# Designing a minibinder against an isochorismatase-like protein

The binder covers a surface made mostly of loops, with a short stretch of helix alongside. Several acidic side chains lie on it, together with a tyrosine, a tryptophan and backbone groups available for hydrogen bonds. The target is an isochorismatase-like domain-containing protein from unclassified Chloroflexota.

Target sequence: MSDNKTALVVIDAQVNMSDPDYPCYDARGVIGKLRTLIDKAHAADVPVIYIQNNGPEGEVDYPHTPGWEIDPEVAPAPGDTIIEKTTPDSFHETSLGEKLAAGGIKDLVIAGFQTDWCVQTTTRQAVNFGYNVTLVKDAHSTLDGKTRMASEIIAETNAELGEIATLKEASQVSF

Starting binder, 71 residues: RKEEYKKLLEEYERKYKKFVKKRKEIRKEIKKNKKKLSKKEVKELYRELADDFEEVRYYYWQIIKFEKKYN

At the start, the binder's first helix lies against target Glu59 and Val60. Its second runs from target Tyr22, past the Asp144–Lys146 loop, to Asp116, Trp117 and the helix carrying Thr121. All structures and changes in binding here come from computation, not experiment.

Each variant is made from the incumbent, the best design so far, and compared with it. Its edits carry forward only if it becomes the incumbent. Residues belong to the binder unless marked as the target's.

Variant 1. Val42→Ser + Tyr60→His is predicted to bind more weakly. On the second helix, Val42 only grazes target Asp21, whereas Tyr60 rests against target Pro88, Trp117 and Thr121. The smaller histidine may fill that space less well, but the variant cannot be placed reliably on the target, so its new contacts are unknown.

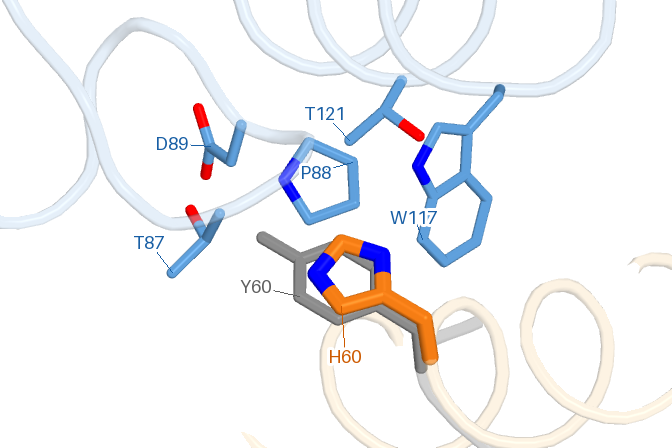
Tyr60→His near target Pro88, Trp117 and Thr121, with the old side chain gray, the new one orange and target residues blue. These views use one predicted model apiece and draw its polar contacts as dashes; the discussion ignores those that don't recur across predictions.

Variant 2. With Arg47→Asp + Arg57→Glu, the modelled interface deteriorates. These second-helix arginines form salt bridges, Arg47 with target Asp144 and Arg57 with target Asp116. No dependable binding arrangement emerges after the edits, plausibly because each puts a negative charge opposite an aspartate.

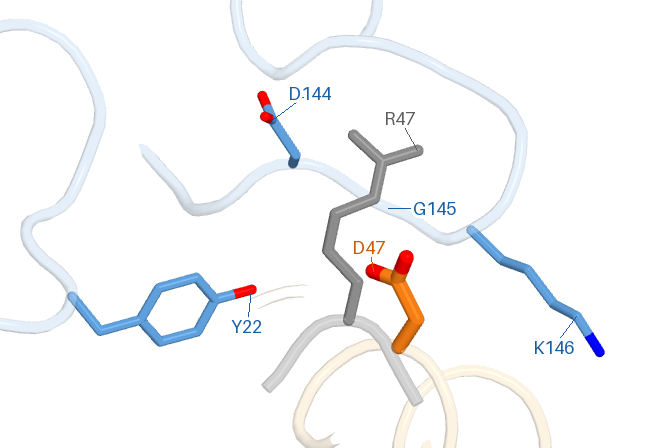
Arg47→Asp beside target Tyr22, Asp144, Gly145 and Lys146.

Variant 3. Tyr16→Glu + Arg57→Gln is expected to be a much stronger binder and becomes the incumbent. On the first helix, position 16 gives up a faint contact with target Pro56. Arg57 pairs with target Asp116 but also sits near the positive target Arg148. Gln57 hydrogen-bonds to that aspartate's side chain and backbone and stays against target Trp117, so it may keep the useful contacts without the repulsion. Elsewhere, Glu54 gains a backbone hydrogen bond with target Lys146, while Lys43 and Asp51 lose salt bridges. Neither edit can be credited alone.

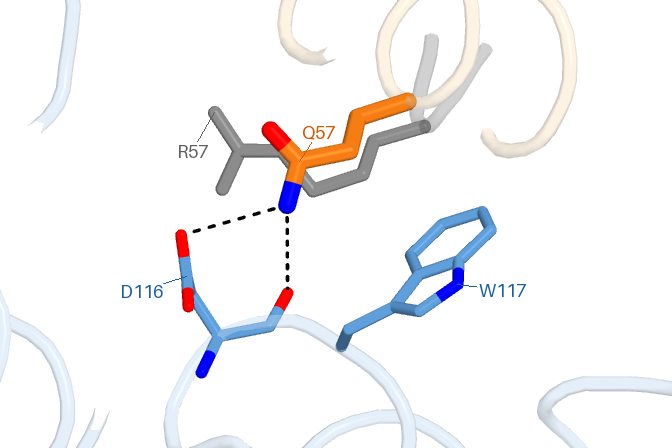
Arg57→Gln beside target Asp116 and Trp117.

Variant 4. The modelled interface deteriorates sharply with Arg27→Gln + Lys43→Gln + Glu54→Ser. In the incumbent, Arg27 bonds to the backbone of target Gly58, Lys43 leans on target Tyr22, and Glu54 bonds to the backbone of target Lys146. Shorter side chains may fail to reach these loops, although the variant's position is too uncertain to tell.

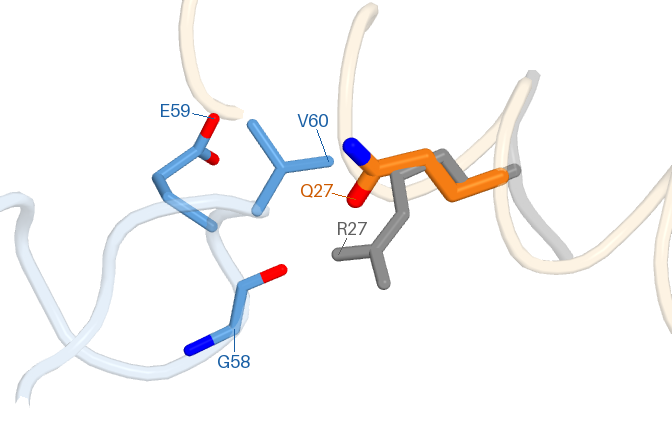
Arg27→Gln near target Gly58, Glu59 and Val60, with the variant laid onto the incumbent's pose.

Variant 5. Lys24→His + Tyr46→Phe + Tyr60→Lys is predicted to bind far more weakly. Lys24 donates a hydrogen bond to the backbone of target Glu57, Tyr46 meets target Tyr22, and Tyr60 covers target Pro88 and Trp117. A charge beside those last two rings could be costly, but there is no trustworthy model of the new complex to check this against.

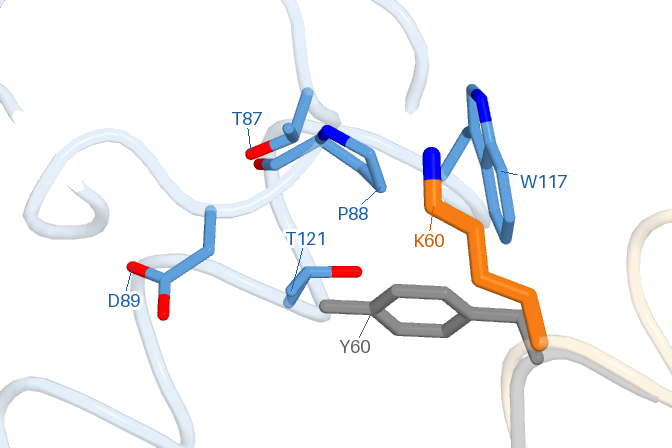
Tyr60→Lys near target Pro88, Trp117 and Thr121, with the variant superimposed on the incumbent's pose.

Variant 6. A much weaker binder is expected from Lys24→Asn + Ala50→Trp + Lys68→Thr. Lys24 contacts target Glu57 and Gly58, Ala50 sits against target Gly145, and Lys68 merely brushes target Asn128. The new contacts are unresolved, but an alanine so close to the target backbone probably leaves little room for tryptophan.

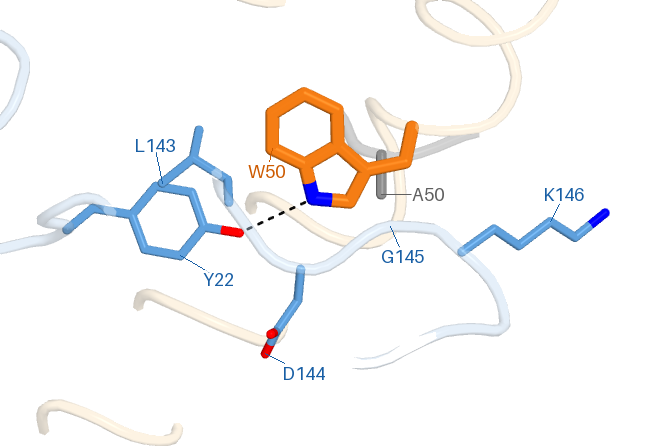
Ala50→Trp beside target Tyr22 and the Leu143–Lys146 loop.

Variant 7. Tyr46→Gln + Arg47→Asn makes the modelled interface deteriorate. Gln46 still touches target Tyr22 and adds a hydrogen bond to the backbone of target Asp21. The short Asn47 loses the salt bridge to target Asp144 and finds no lasting partner. Lys43 takes up that bridge but leaves target Tyr22, and Val42 leaves target Asp21, suggesting that the new polar contacts do not repay the lost packing.

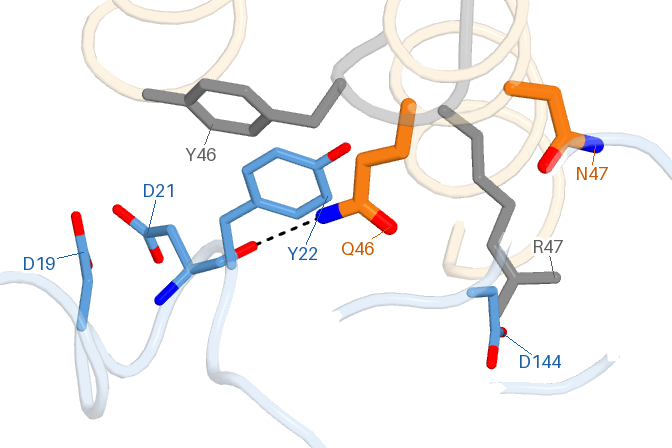
Tyr46→Gln + Arg47→Asn near target Asp21, Tyr22 and Asp144.

Variant 8. Arg23→Lys + Tyr46→Asn + Arg47→Ile is expected to be a weaker binder. Lys23 preserves the salt bridge to target Glu59, and Asn46 remains on target Tyr22. Ile47 packs against target Tyr22 and Lys146, leaving target Asp144 to Lys43, while Glu54 loses its backbone hydrogen bond. That loss, or the missing ring at position 46, may contribute.

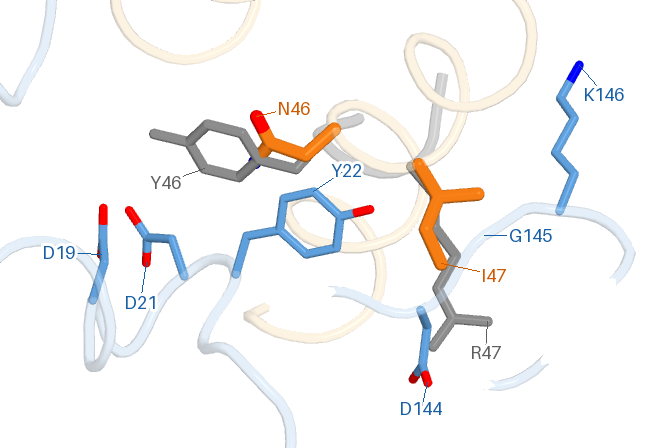
Tyr46→Asn + Arg47→Ile near target Tyr22, Asp144 and Lys146.

Variant 9. With Val20→Phe + Ile30→Val + Val42→Ile, the design is predicted to bind far more tightly and becomes the incumbent. Val20 touches only target Glu59, whereas Phe20 also reaches target Pro56, and aromatic rings generally pack well on proline. Val30 makes a new, glancing contact with target Asp21, and Ile42 rests on that residue as Val42 does. The larger side chain at position 20 is a likely contributor, though it is not tested alone.

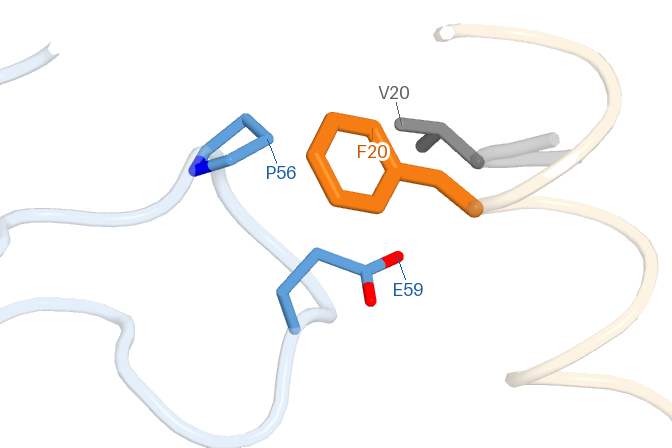
Val20→Phe beside target Pro56 and Glu59.

Variant 10. Phe20→Val + Arg47→Phe + Gln57→Met is predicted to bind more weakly. Val20 no longer reaches target Pro56. Phe47 lies along the target's Asp144–Lys146 loop without a salt bridge, and Met57 meets target Asp116 without glutamine's hydrogen bonds. Covering aspartates with nonpolar groups may displace water while offering little in return.

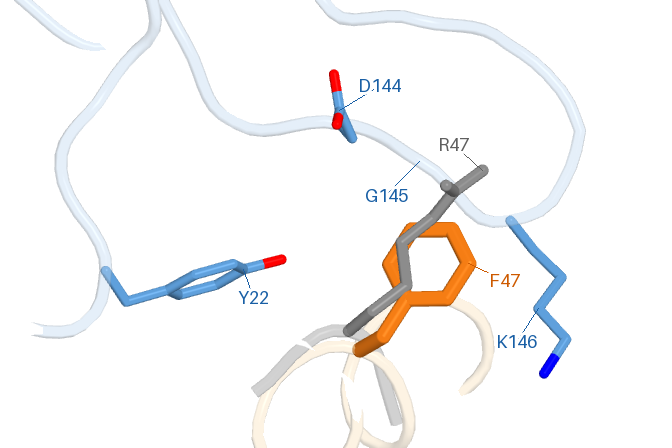
Arg47→Phe beside target Tyr22, Asp144, Gly145 and Lys146.

Variant 11. After Phe20→Tyr + Tyr46→Phe + Tyr60→Asn, predicted binding is about the same, and the incumbent stays. Both aromatic swaps preserve their contacts, suggesting that the hydroxyls matter little. Asn60 leaves target Pro88 but still touches target Trp117 and hydrogen-bonds to target Thr121. Tyr12 also comes to rest on that tryptophan, so new contacts may offset the lost ring.

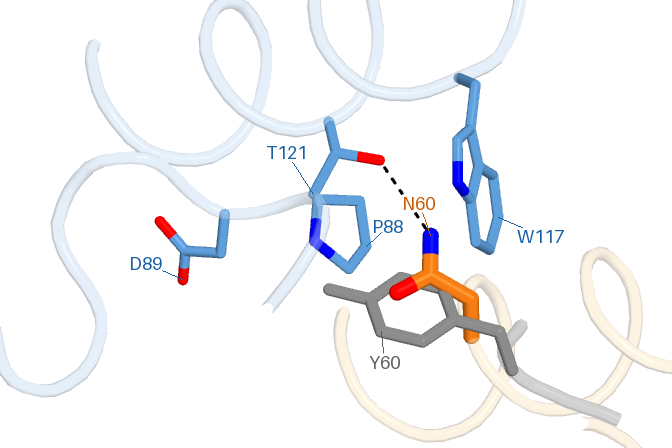
Tyr60→Asn near target Pro88, Trp117 and Thr121.

Variant 12. Phe20→Leu + Ala50→Pro + Asp52→Leu is expected to bind about as well as the incumbent and is not kept. Leu20 touches target Glu59 but misses Pro56, Pro50 stays on target Gly145, and position 52 has no regular partner either way. Leu49 gains contact with target Tyr22, while Arg47 loses its salt bridge. The contacts do not explain why these losses and a proline within a helix are tolerated.

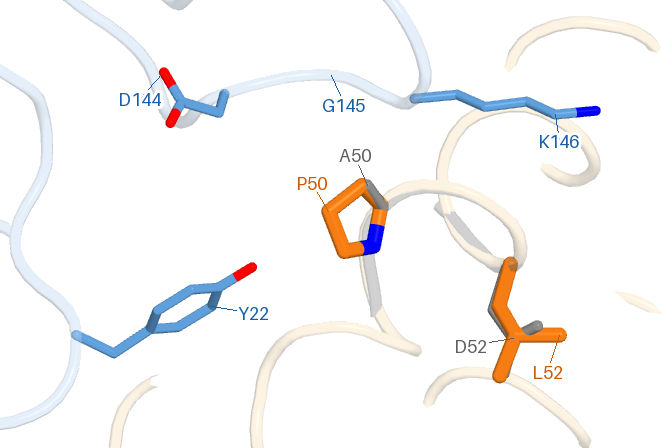
Ala50→Pro + Asp52→Leu with target Tyr22, Asp144, Gly145 and Lys146.

Variant 13. The modelled interface deteriorates with Phe20→Val + Phe53→Ile + Gln57→Lys. Val20 loses target Pro56, and Ile53 only skims target Leu143, whereas Phe53 rests on target Trp117. Lys57 trades glutamine's hydrogen bonds to target Asp116 for a salt bridge and bonds to target Gln114 and Thr142. These additions apparently cannot make up for the lost aromatic packing, or a positive charge suits this spot poorly.

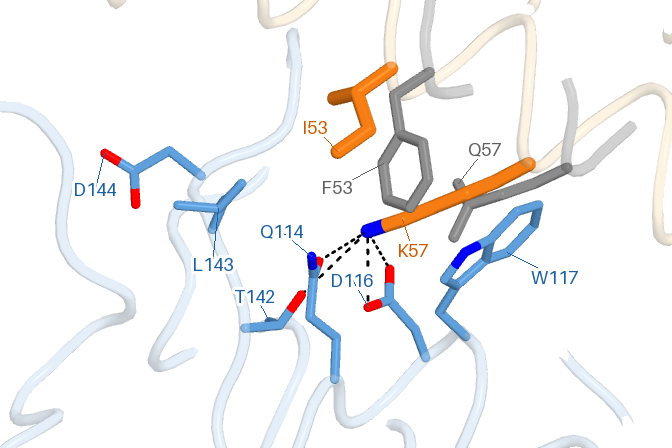
Phe53→Ile + Gln57→Lys near target Gln114, Asp116, Trp117, Thr142 and Leu143.

Variant 14. With Lys24→Arg + Lys34→Arg + Arg47→Gln, the modelled interface improves, giving a new incumbent. Lys24 has no persistent contact in the previous one, whereas Arg24 lies against target Gly58 and forms a salt bridge with target Glu59. Arg34 keeps lysine's bridge to target Asp21. Gln47 replaces the bridge to target Asp144 with a hydrogen bond and touches target Tyr22. The gain may come from adding a charge pair while that aspartate retains a polar partner.

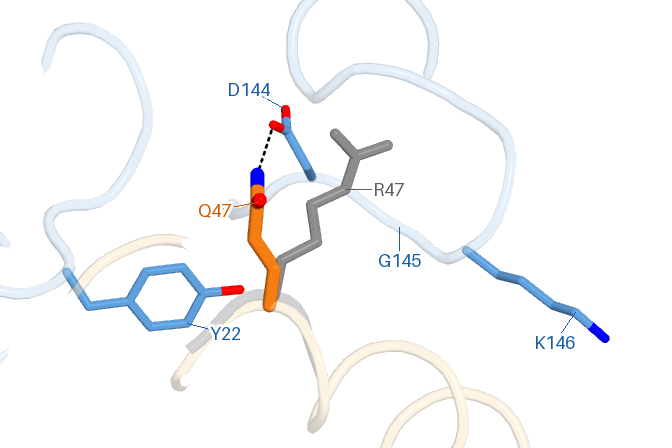
Arg47→Gln beside target Tyr22, Asp144, Gly145 and Lys146.

Variant 15. Phe53→Leu + Trp61→Tyr is expected to be a weaker binder. Leu53 scarcely reaches target Trp117, on which Phe53 packs. Tyr61 gives up tryptophan's contact with target Arg124 and hydrogen-bonds to target Thr121 and the backbone of target Asp116 and Trp117. Meanwhile Gln57 loses its bonds to target Asp116, so the new network may simply displace a better one.

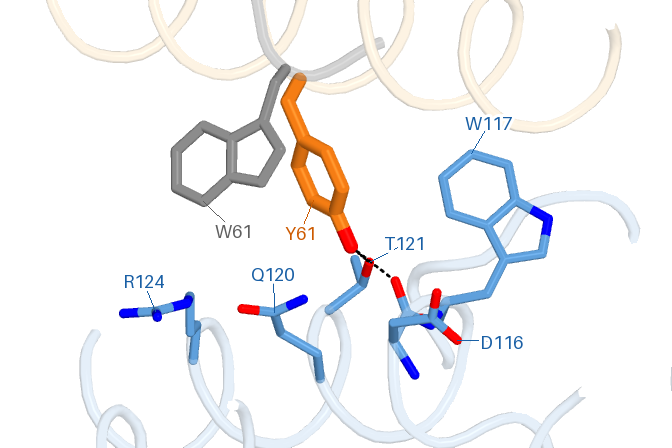
Trp61→Tyr near target Asp116, Trp117, Thr121 and Arg124.

Variant 16. Arg24→Lys + Glu54→Lys + Tyr60→His is predicted to bind much more weakly. Lys24 lacks arginine's salt bridge to target Glu59, and His60 keeps target Pro88 and Trp117 but loses Thr121. Lys54 forfeits the backbone hydrogen bond with target Lys146 and brings a positive charge near target Arg148. Repulsion there probably compounds the other losses.

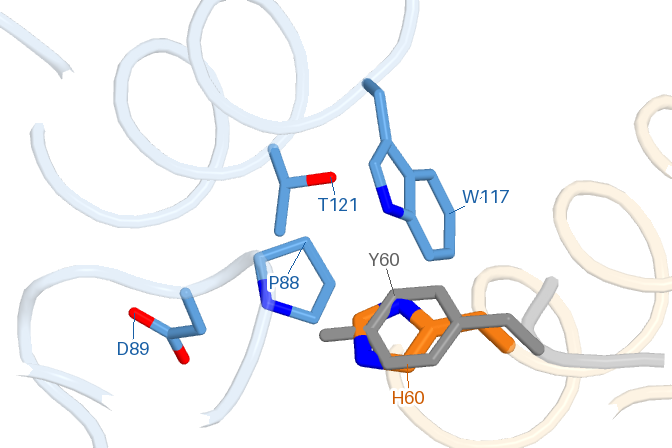
Tyr60→His near target Pro88, Asp89, Trp117 and Thr121.

The best design overall is variant 14, which is predicted to bind far more tightly than the start and has a confidently modelled interface. It carries Tyr16→Glu + Val20→Phe + Lys24→Arg + Ile30→Val + Lys34→Arg + Val42→Ile + Arg47→Gln + Arg57→Gln.

Final sequence: RKEEYKKLLEEYERKEKKFFKKRREIRKEVKKNRKKLSKKEIKELYQELADDFEEVQYYYWQIIKFEKKYN

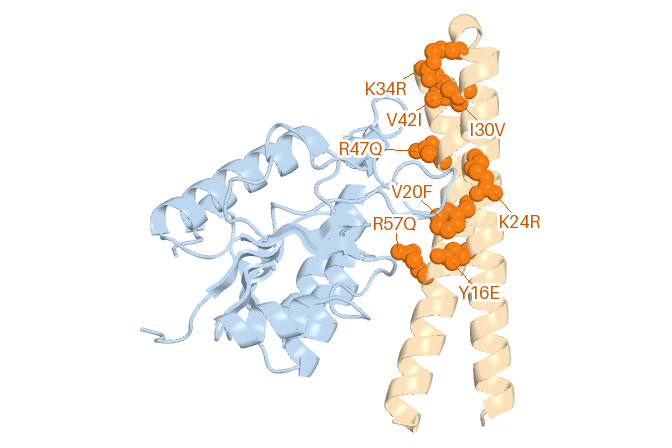
The final complex, with the target pale blue, the binder pale orange and side chains that differ from the start as orange spheres.

Because every variant combines edits, the preference at any single position is an inference. On the first helix, the predictions favor a side chain larger than valine at position 20, with phenylalanine, tyrosine and leucine all serving. They also favor arginines at 23, 24 and 27 along the target's Gly58–Val60 loop, while a positive residue at 34 pairs with target Asp21.

On the second helix, they favor aromatic rings at 46 and 53 against target Tyr22 and Trp117, and a compact residue at 50. Glutamines at 47 and 57 supply hydrogen bonds to target Asp144 and Asp116, and Glu54 accepts one from the backbone of target Lys146. Val56, Tyr60 and Trp61 complete the packing around target Trp117 and the adjoining helix, although asparagine is tolerated at 60 in one combination.

The predictions argue against acidic or nonpolar residues at 47 and 57, bulk at 50, aliphatic replacements at 53, histidine or lysine at 60, and positive charge at 54 or 57, where target Arg148 lies close by.